# Substitutions in a minibinder against an ENT domain-containing protein

The starting design is a 70-residue helical minibinder, modelled against an ENT domain-containing protein from Amniota. All structures and binding effects described here come from computation, and none has been observed experimentally.

Target sequence: MPVVWPTLLDLSRDECKRILRKLELEAYAGVISALRAQGDLTKEKKDLLGELSKVLSISTERHRAEVRRAVNDERLTTIAHNIFQNKRTVCPEVSNFKRTRYYNPGKVQL

Starting binder sequence: SRRARKERASRELEDALARGASEATLRRIARKYLGPDADEIGRDLLASYQRRGIPEAVRMFSILFDFLNQ

A model of the two together, with the target as the first chain:
Amino acid sequence: MPVVWPTLLDLSRDECKRILRKLELEAYAGVISALRAQGDLTKEKKDLLGELSKVLSISTERHRAEVRRAVNDERLTTIAHNIFQNKRTVCPEVSNFKRTRYYNPGKVQL
Amino acid sequence: SRRARKERASRELEDALARGASEATLRRIARKYLGPDADEIGRDLLASYQRRGIPEAVRMFSILFDFLNQ
């Protein structure tokens, strides 16, 4: 790989700080939206979100605002419902094996 | 435990909605279990209840509980 000196834009230090903060906030908002769209917040996802908020210096106030936005977002609710909650079982569970595998987030011994 | 608290909170909300809870009651429950932005949350819960009924409002509350009680 050839050695290339980076091409630097004419940005001040202050402009770079503003751009970086915007990227950090947008990344956090995107993660909140994705986790909301997945449905249930598992312990693993909670722990990941906690570490991310530390790395990006996300205030409790900002976190709460992003959560409220995501929970009220009808698109994210629709995604969570349609991917993870709405599968109907159209066959008995013991009939033949011609059917497609059912979504089963946890095995229940009934 | 946190799971036990969540279940108790969801039950308290469900019972309040079944009795025709006011927005003030929903704000009080939100402040008790979800934290300081209770006015906004109470309004959102009432709107969800009015638009889609008790199960949807309880689901919204459960999601908020998980995300806000880190």

The binder's fourth helix supplies most of the nonpolar contact. Its F67 sits among target I32, L35, R36, L41, L49 and V67 and makes a backbone hydrogen bond with target H63. Nearby, binder M60 and L64 rest on target V71, I63 on target R36, D66 on target L41, and L68 on target R64 and V67.

Polar contacts lie alongside. Binder L34 and D37 engage target R64, binder E40 lies against target R68, and binder D44 reaches target R68 and N72. Each round modifies the incumbent, the best design so far, which is initially this one.

## Round 1: D37T/I63F

Binder D37, in a loop, forms a salt bridge with target R64 and touches target R68, while I63 in helix 4 meets target R36. Our read on D37T/I63F is a large predicted loss in affinity, so it is dropped.

No reliable pose emerges. Threonine cannot keep the salt bridge, and phenylalanine may crowd target R36, but either could be responsible.

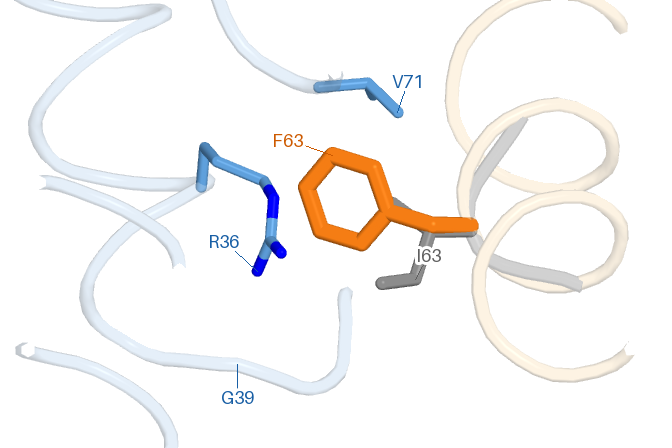
I63F overlaid on the earlier pose, with the old side chain gray, the new one orange, and target R36, G39 and V71 blue. In every panel, a dashed line is a polar contact in that particular model; some don't hold up in repeat predictions, and the text doesn't count them.

## Round 2: E40A/L68E

Binder E40 in helix 3 leans on target R68, and L68 in helix 4 covers target R64 and V67. With E40A/L68E, the binder is predicted to bind far less strongly, and the incumbent stays.

The complex cannot be modelled with confidence. Placing a carboxylate against valine is plausibly costly, as is removing an acid near an arginine.

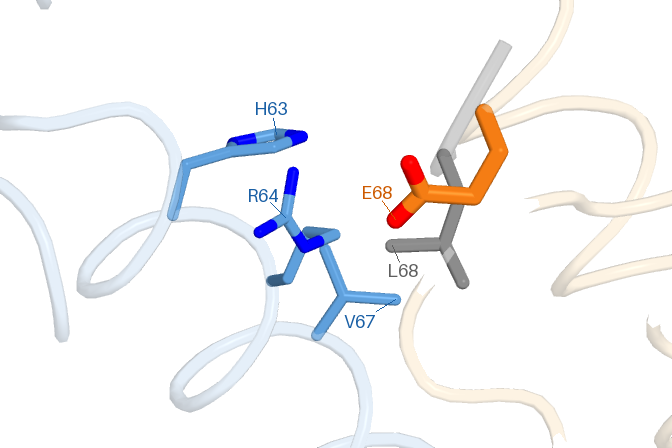
Binder L68E beside target H63, R64 and V67.

## Round 3: R2T/G35Q

Binder R2 in helix 1 sits near the similarly charged target K46, and loop residue G35 grazes target R64. Computationally, R2T/G35Q binds much less favorably than the incumbent and is not kept.

The pose moves, T2 has no consistent partner, and Q35 makes a backbone hydrogen bond with target R64. These contacts do not explain the loss, though the loop may need glycine's flexibility.

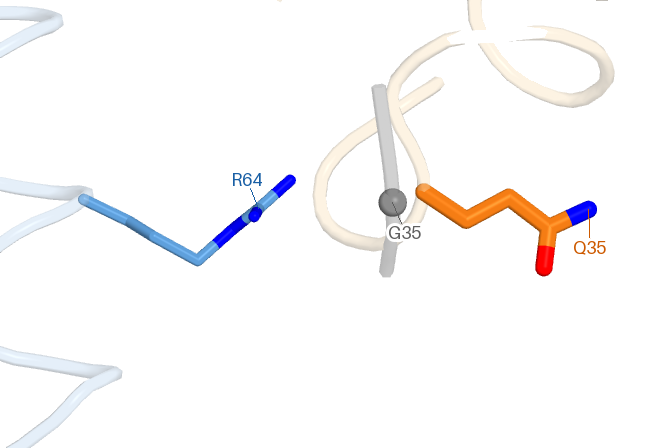
Binder G35Q beside target R64.

## Round 4: D44T/L64I

Binder D44 in helix 3 has a salt bridge to target R68 and a hydrogen bond to target N72, while L64 in helix 4 touches target V71. Our calculations indicate that D44T/L64I strongly disfavors complex formation, and it is discarded.

The variant has no dependable placement. Losing the charge may matter, and both new residues are beta-branched, a shape that helices tolerate less well.

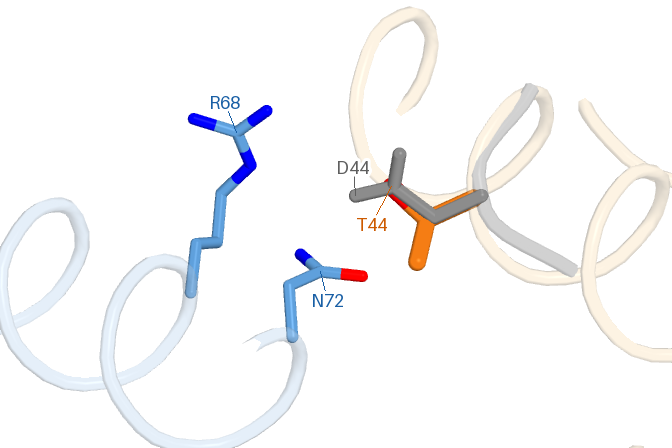
Binder D44T overlaid on the earlier pose, near target R68 and N72.

## Round 5: E40T/D66M

Binder E40 contacts target R68, and D66 in helix 4 contacts target L41. The E40T/D66M variant's predicted grip is looser than before, so the incumbent stands.

Both new residues keep those partners in a shifted pose, and binder R2 now touches target K46. Methionine would seem to suit a leucine neighbor, but removing two acids may weaken attraction to this arginine-rich site.

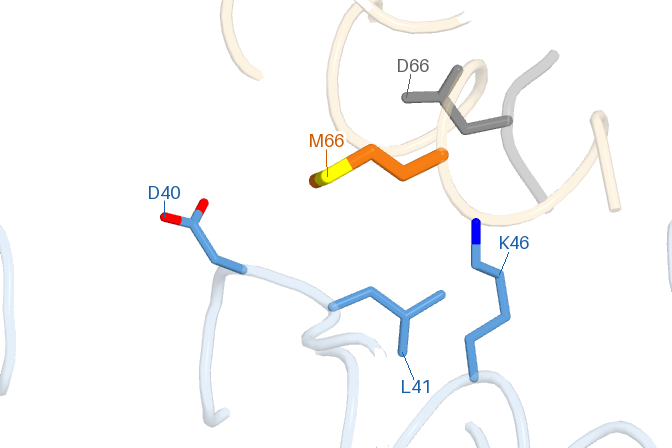
Binder D66M with target D40, L41 and K46.

## Round 6: G35Q/E40Y

Binder G35 only brushes target R64, whereas E40 rests against target R68. The G35Q/E40Y variant is expected to bind less tightly than the incumbent and is set aside.

Y40 still meets target R68, but Q35 finds no lasting contact. As the binder moves, its L34 loses the bond to target R64 and its D37 leaves target R68. Binder R43 approaches target R68 and binder D66 approaches target D40, so repulsion between like charges may contribute.

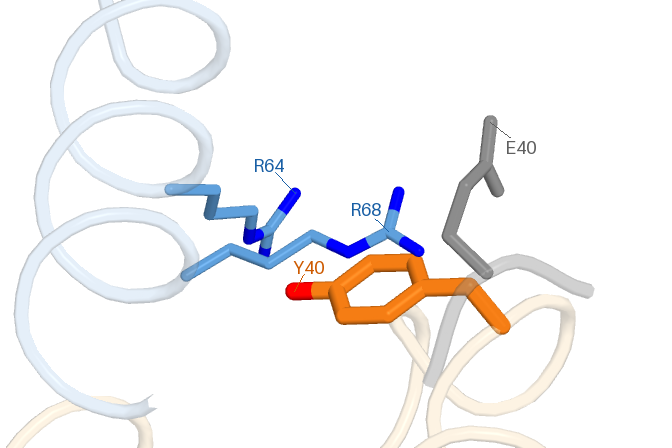
Binder E40Y with target R64 and R68.

## Round 7: L34P/I41L

Binder L34 in helix 2 makes a backbone hydrogen bond with target R64, and I41 in helix 3 lightly touches target R64 and R68. We read L34P/I41L as a large loss in predicted affinity, and neither substitution is retained.

No clear binding pose is found. Proline may distort helix 2, although its effect cannot be separated from that of I41L.

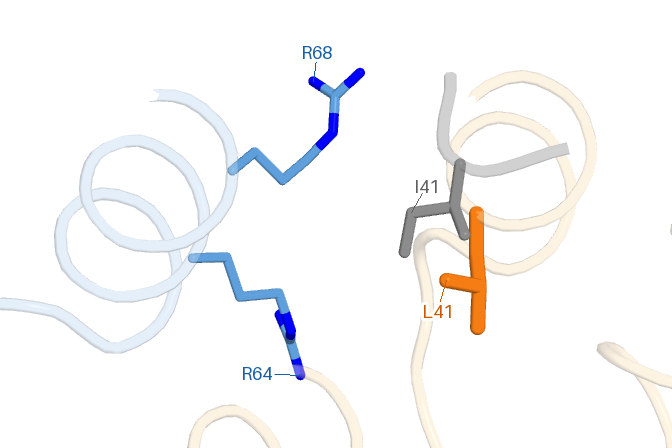
Binder I41L near target R64 and R68.

## Round 8: R2S/L68Y

Binder R2 lies near target K46, and L68 sits on target R64 and V67. If the binder takes R2S/L68Y, it is predicted to bind about as strongly, which leaves the incumbent in place.

S2 has no stable contact, while Y68 lies against target R64 and makes a backbone hydrogen bond with it. The shifted pose gives binder E40 a salt bridge to target R68 and brings I63 onto target V71. Binder L34, D37 and F67 lose contacts with target R64, R68 and I32, respectively, so gains and losses may cancel.

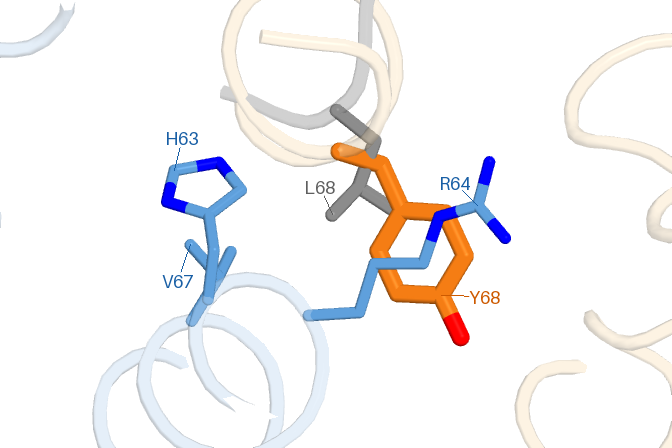
Binder L68Y with target H63, R64 and V67.

## Round 9: E40R/L68R

Binder E40 adjoins target R68, and L68 adjoins target R64 and V67. In the computation, E40R/L68R compares very unfavorably with the incumbent and is dropped.

Its position on the target is uncertain. A likely cause is repulsion, since both substitutions put positive charge next to target arginines.

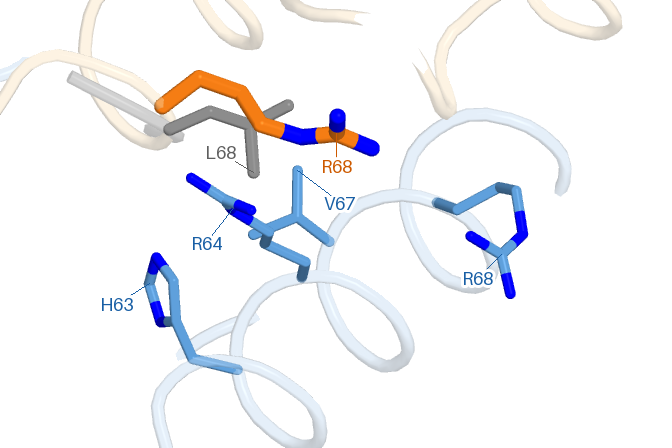
Binder L68R with target H63, R64, V67 and R68.

## Round 10: D66S/L68I

In helix 4, binder D66 meets target L41, and L68 meets target R64 and V67. The calculations suggest that D66S/L68I disfavors complex formation, so the incumbent remains.

In an altered pose, S66 only skims target L41 and K46, and I68 keeps target R64 but loses V67. Thinner packing at both positions may account for the decline.

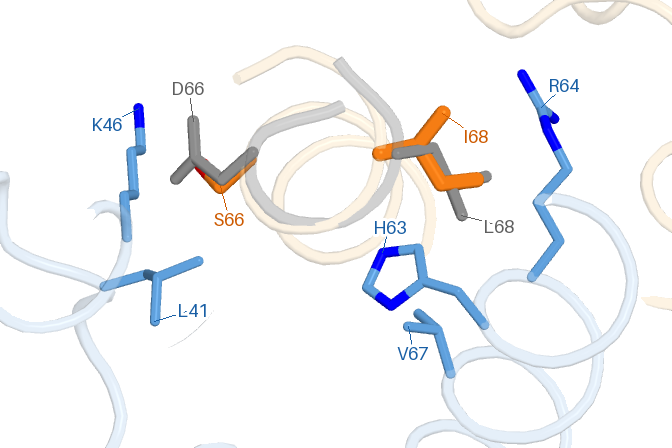
Binder L68I and D66S with target L41, K46, H63, R64 and V67.

## Round 11: P55E/L68Y

Binder P55 in helix 4 has no regular target partner, while L68 touches target R64 and V67. The P55E/L68Y variant's modelled grip is tighter than before, and it becomes the incumbent.

Y68 spans target R64, V67 and R68 and hydrogen-bonds to the last. As the pose adjusts, binder I63 reaches target V71 and N69 hydrogen-bonds to target R64. That arginine loses its bonds to binder L34 and D37, and binder F67 leaves target I32.

Tyrosine plausibly suits this patch by offering both a broad ring and a polar tip. However, L68Y brings no net gain in round 8, so the accompanying substitution seems to matter. E55 makes no steady contact but could help through helix stability or overall charge.

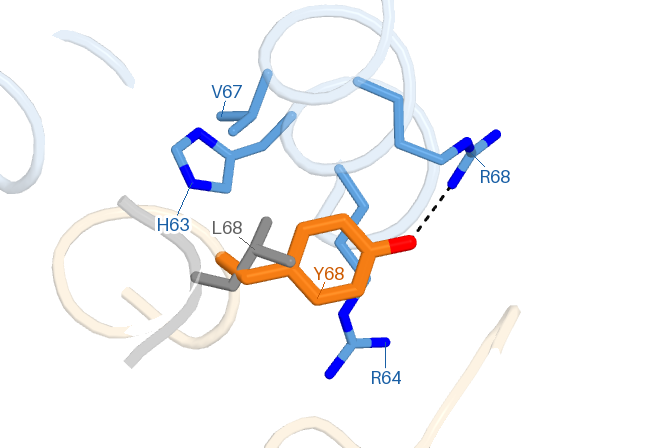
Binder L68Y with target H63, R64, V67 and R68.

## Round 12: P36W/D66K

In the new incumbent, loop residue P36 rests on target R64, and D66 on target L41. By prediction, P36W/D66K should bind far less tightly, and it is not kept.

The binder shifts, with W36 hardly reaching target R64 and K66 still on target L41. Binder D37 and Y68 both lose packing against target R68. A reshaped loop or a new positive charge near target K46 could be responsible.

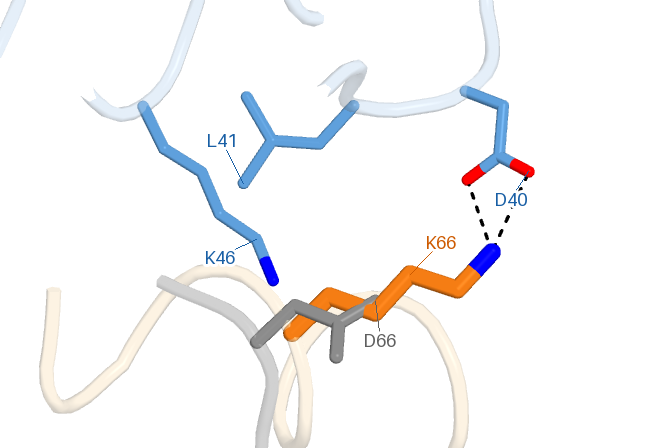
Binder D66K with target D40, L41 and K46.

## Round 13: P36D/D37F

Binder P36 touches target R64, and D37 now lies against target R68 in a salt bridge. Our read on P36D/D37F is a steep fall in predicted affinity, so the incumbent holds.

No trustworthy pose results. Moving the acid one position along apparently fails to compensate for losing the proline and putting a bulky ring in place of the salt bridge.

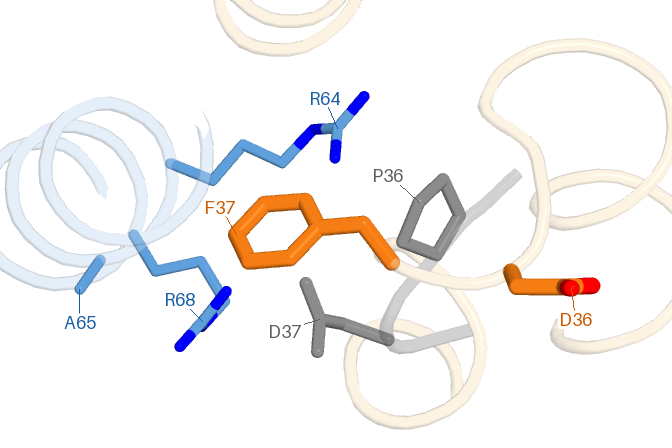
Binder D37F and P36D overlaid on the earlier pose, near target R64, A65 and R68.

## Round 14: P36A/Y68L

Binder P36 contacts target R64, while Y68 covers target R64, V67 and R68. Given P36A/Y68L, the binder is expected to bind much less strongly, and the pair is discarded.

L68 keeps target R64 and V67 but misses R68. Target R64 gains backbone hydrogen bonds with binder A36 and L34 and a salt bridge with D37, while losing binder N69. The result fits a useful role for tyrosine, though a more flexible loop could also contribute.

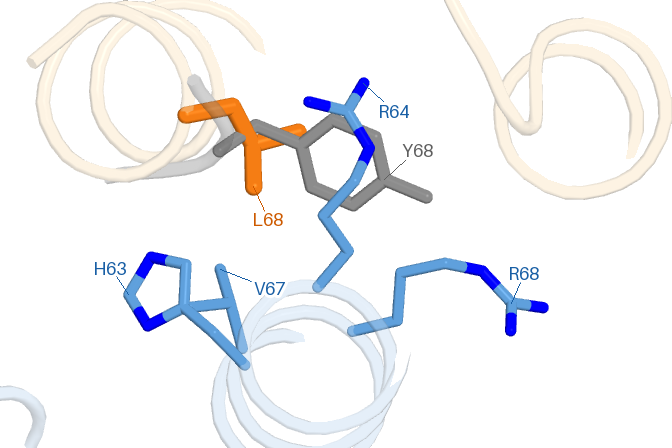
Binder Y68L with target H63, R64, V67 and R68.

## Round 15: D44S/F67I

Binder D44 touches and hydrogen-bonds to target N72. Binder F67 nestles among target L35, L41, L49 and V67, with a backbone hydrogen bond to H63. Computationally, D44S/F67I binds far less favorably than the incumbent, which stays.

The model settles on no convincing pose. Isoleucine may underfill the nonpolar pocket, and serine removes an acid near target R68.

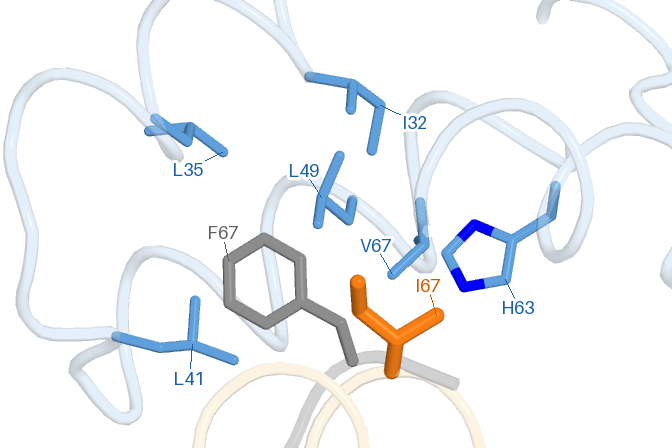
Binder F67I overlaid on the earlier pose, among target I32, L35, L41, L49, H63 and V67.

## Round 16: L64F/F67W

Binder L64 touches target V71, and F67 occupies the pocket lined by target L35, L41, L49 and V67. Our calculations indicate that L64F/F67W favors complex formation, making it the incumbent.

F64 reaches target V67, R68 and V71. W67 contacts target L35, R36, L41 and V67 and preserves the backbone bond to H63. In the shifted pose, target R68 trades binder D37 for packing with I41 and a salt bridge with D44. Binder P36 leaves target R64, and Q70 meets target L41. The larger rings probably cover the nonpolar surface better, though neither can be credited alone.

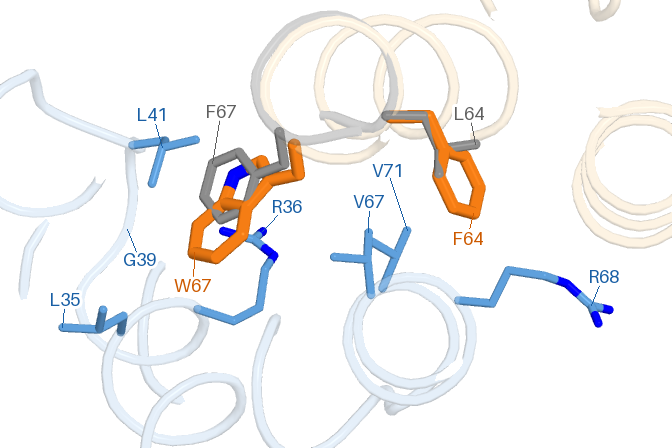
Binder F67W and L64F, with the old binder overlaid on the new pose, among target L35, R36, G39, L41, V67, R68 and V71.

## Round 17: D44E/F64Y

Binder D44 bonds with target R68 and N72, and F64 lies across target V67, R68 and V71. The D44E/F64Y variant's computed grip is much looser, so it is dropped.

Both new residues keep these contacts, but the pose moves and binder I41 leaves target R68. The contacts say little about so large a loss, although a longer acid or an added hydroxyl might strain a close fit.

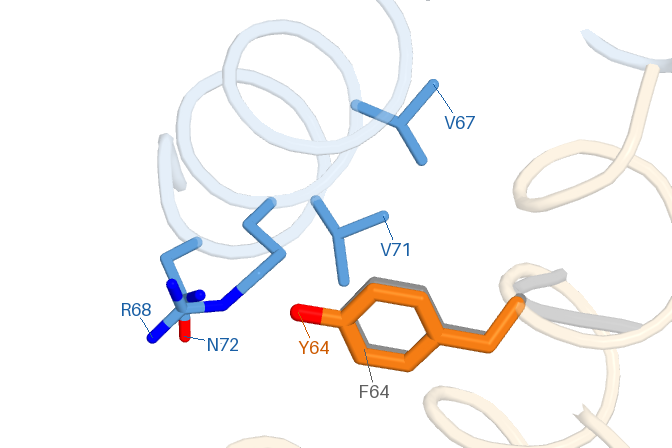
Binder F64Y with target V67, R68, V71 and N72.

## Round 18: E55I/F64Y

Binder E55 has no consistent target contact, while F64 rests on target V67, R68 and V71. E55I/F64Y should, by prediction, bind less tightly than the incumbent and is not adopted.

I55 also lacks a steady partner. In a shifted pose, Y64 retains its packing and adds a hydrogen bond to target N72. Both F64Y variants decline, suggesting that the hydroxyl costs more to strip of water than it returns, but neither tests it alone.

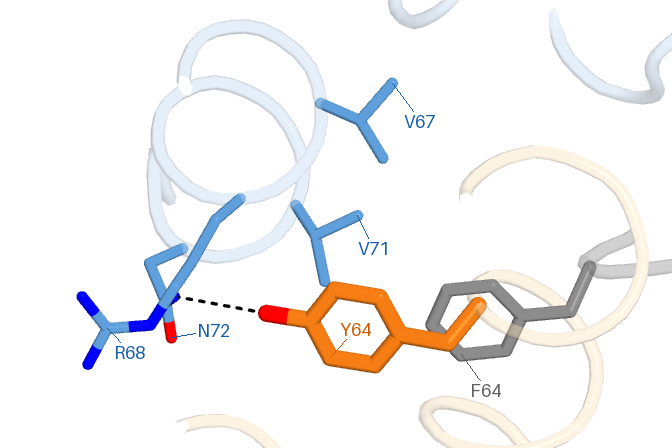
Binder F64Y beside target V67, R68, V71 and N72.

## Round 19: Q50M/N69K

Binder Q50 in helix 3 lies against target Y103, and N69 in the terminal loop hydrogen-bonds to target R64. We read Q50M/N69K as a large predicted loss in affinity, and the incumbent is unchanged.

The variant cannot be placed reliably. Lysine may replace a hydrogen bond with repulsion from target R64, while methionine's share is unknown.

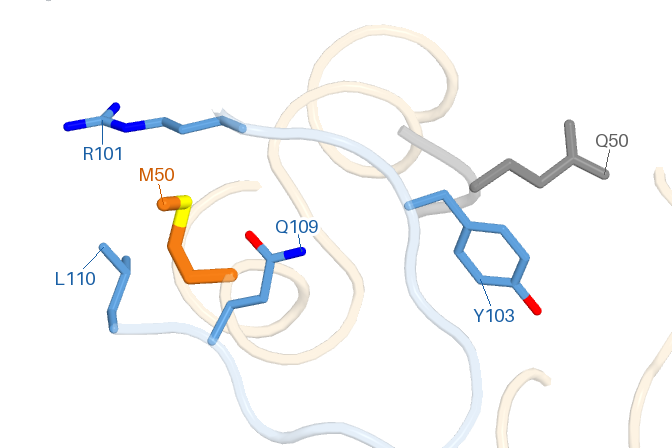
Binder Q50M overlaid on the earlier pose, near target R101, Y103, Q109 and L110.

## The design carrying P55E/L64F/F67W/L68Y

The best design overall comes from round 16 and includes the substitutions of round 11. It is predicted to bind far better than the starting design, and its interface is modelled with confidence.

Final binder sequence: SRRARKERASRELEDALARGASEATLRRIARKYLGPDADEIGRDLLASYQRRGIEEAVRMFSIFFDWYNQ

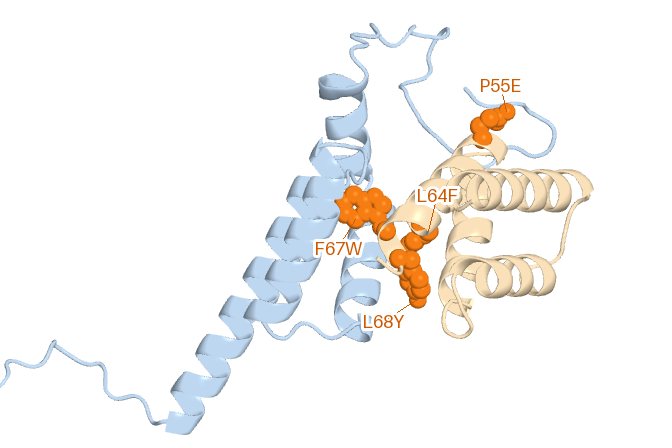
The whole final complex, with the target pale blue, the binder pale orange, and side chains that differ from the start as orange spheres.

## What the predictions favor against this target

The predictions favor an aromatic face on binder helix 4. Tryptophan at 67 sits among target L35, R36, L41 and V67, phenylalanine at 64 spans target V67, R68 and V71, and tyrosine at 68 lies against target R64. Nonpolar binder M60 and I63 extend this face. Binder E55 accompanies it without steady contact, and because substitutions come in pairs, individual contributions remain inferences.

Around that core, the models favor acids and hydrogen-bonding groups facing the target's arginines. Binder E40 and D44 form salt bridges with target R68, D44 also bonds to target N72, and N69 bonds to target R64. Further along helix 3, binder Y49 and Q50 meet target Y103, and R52 pairs with target E74.

The predictions argue against positive charge at binder positions 40, 66, 68 and 69, removing the acids at 37, 40, 44 and 66, and disturbing the turn at 34–37. Variants with a smaller side chain at 67, a charged or aliphatic one at 68, glutamate at 44 or tyrosine at 64 also fare worse. An extra hydrogen bond does not ensure a gain: the favored combination is broad aromatic packing with complementary charge beside it.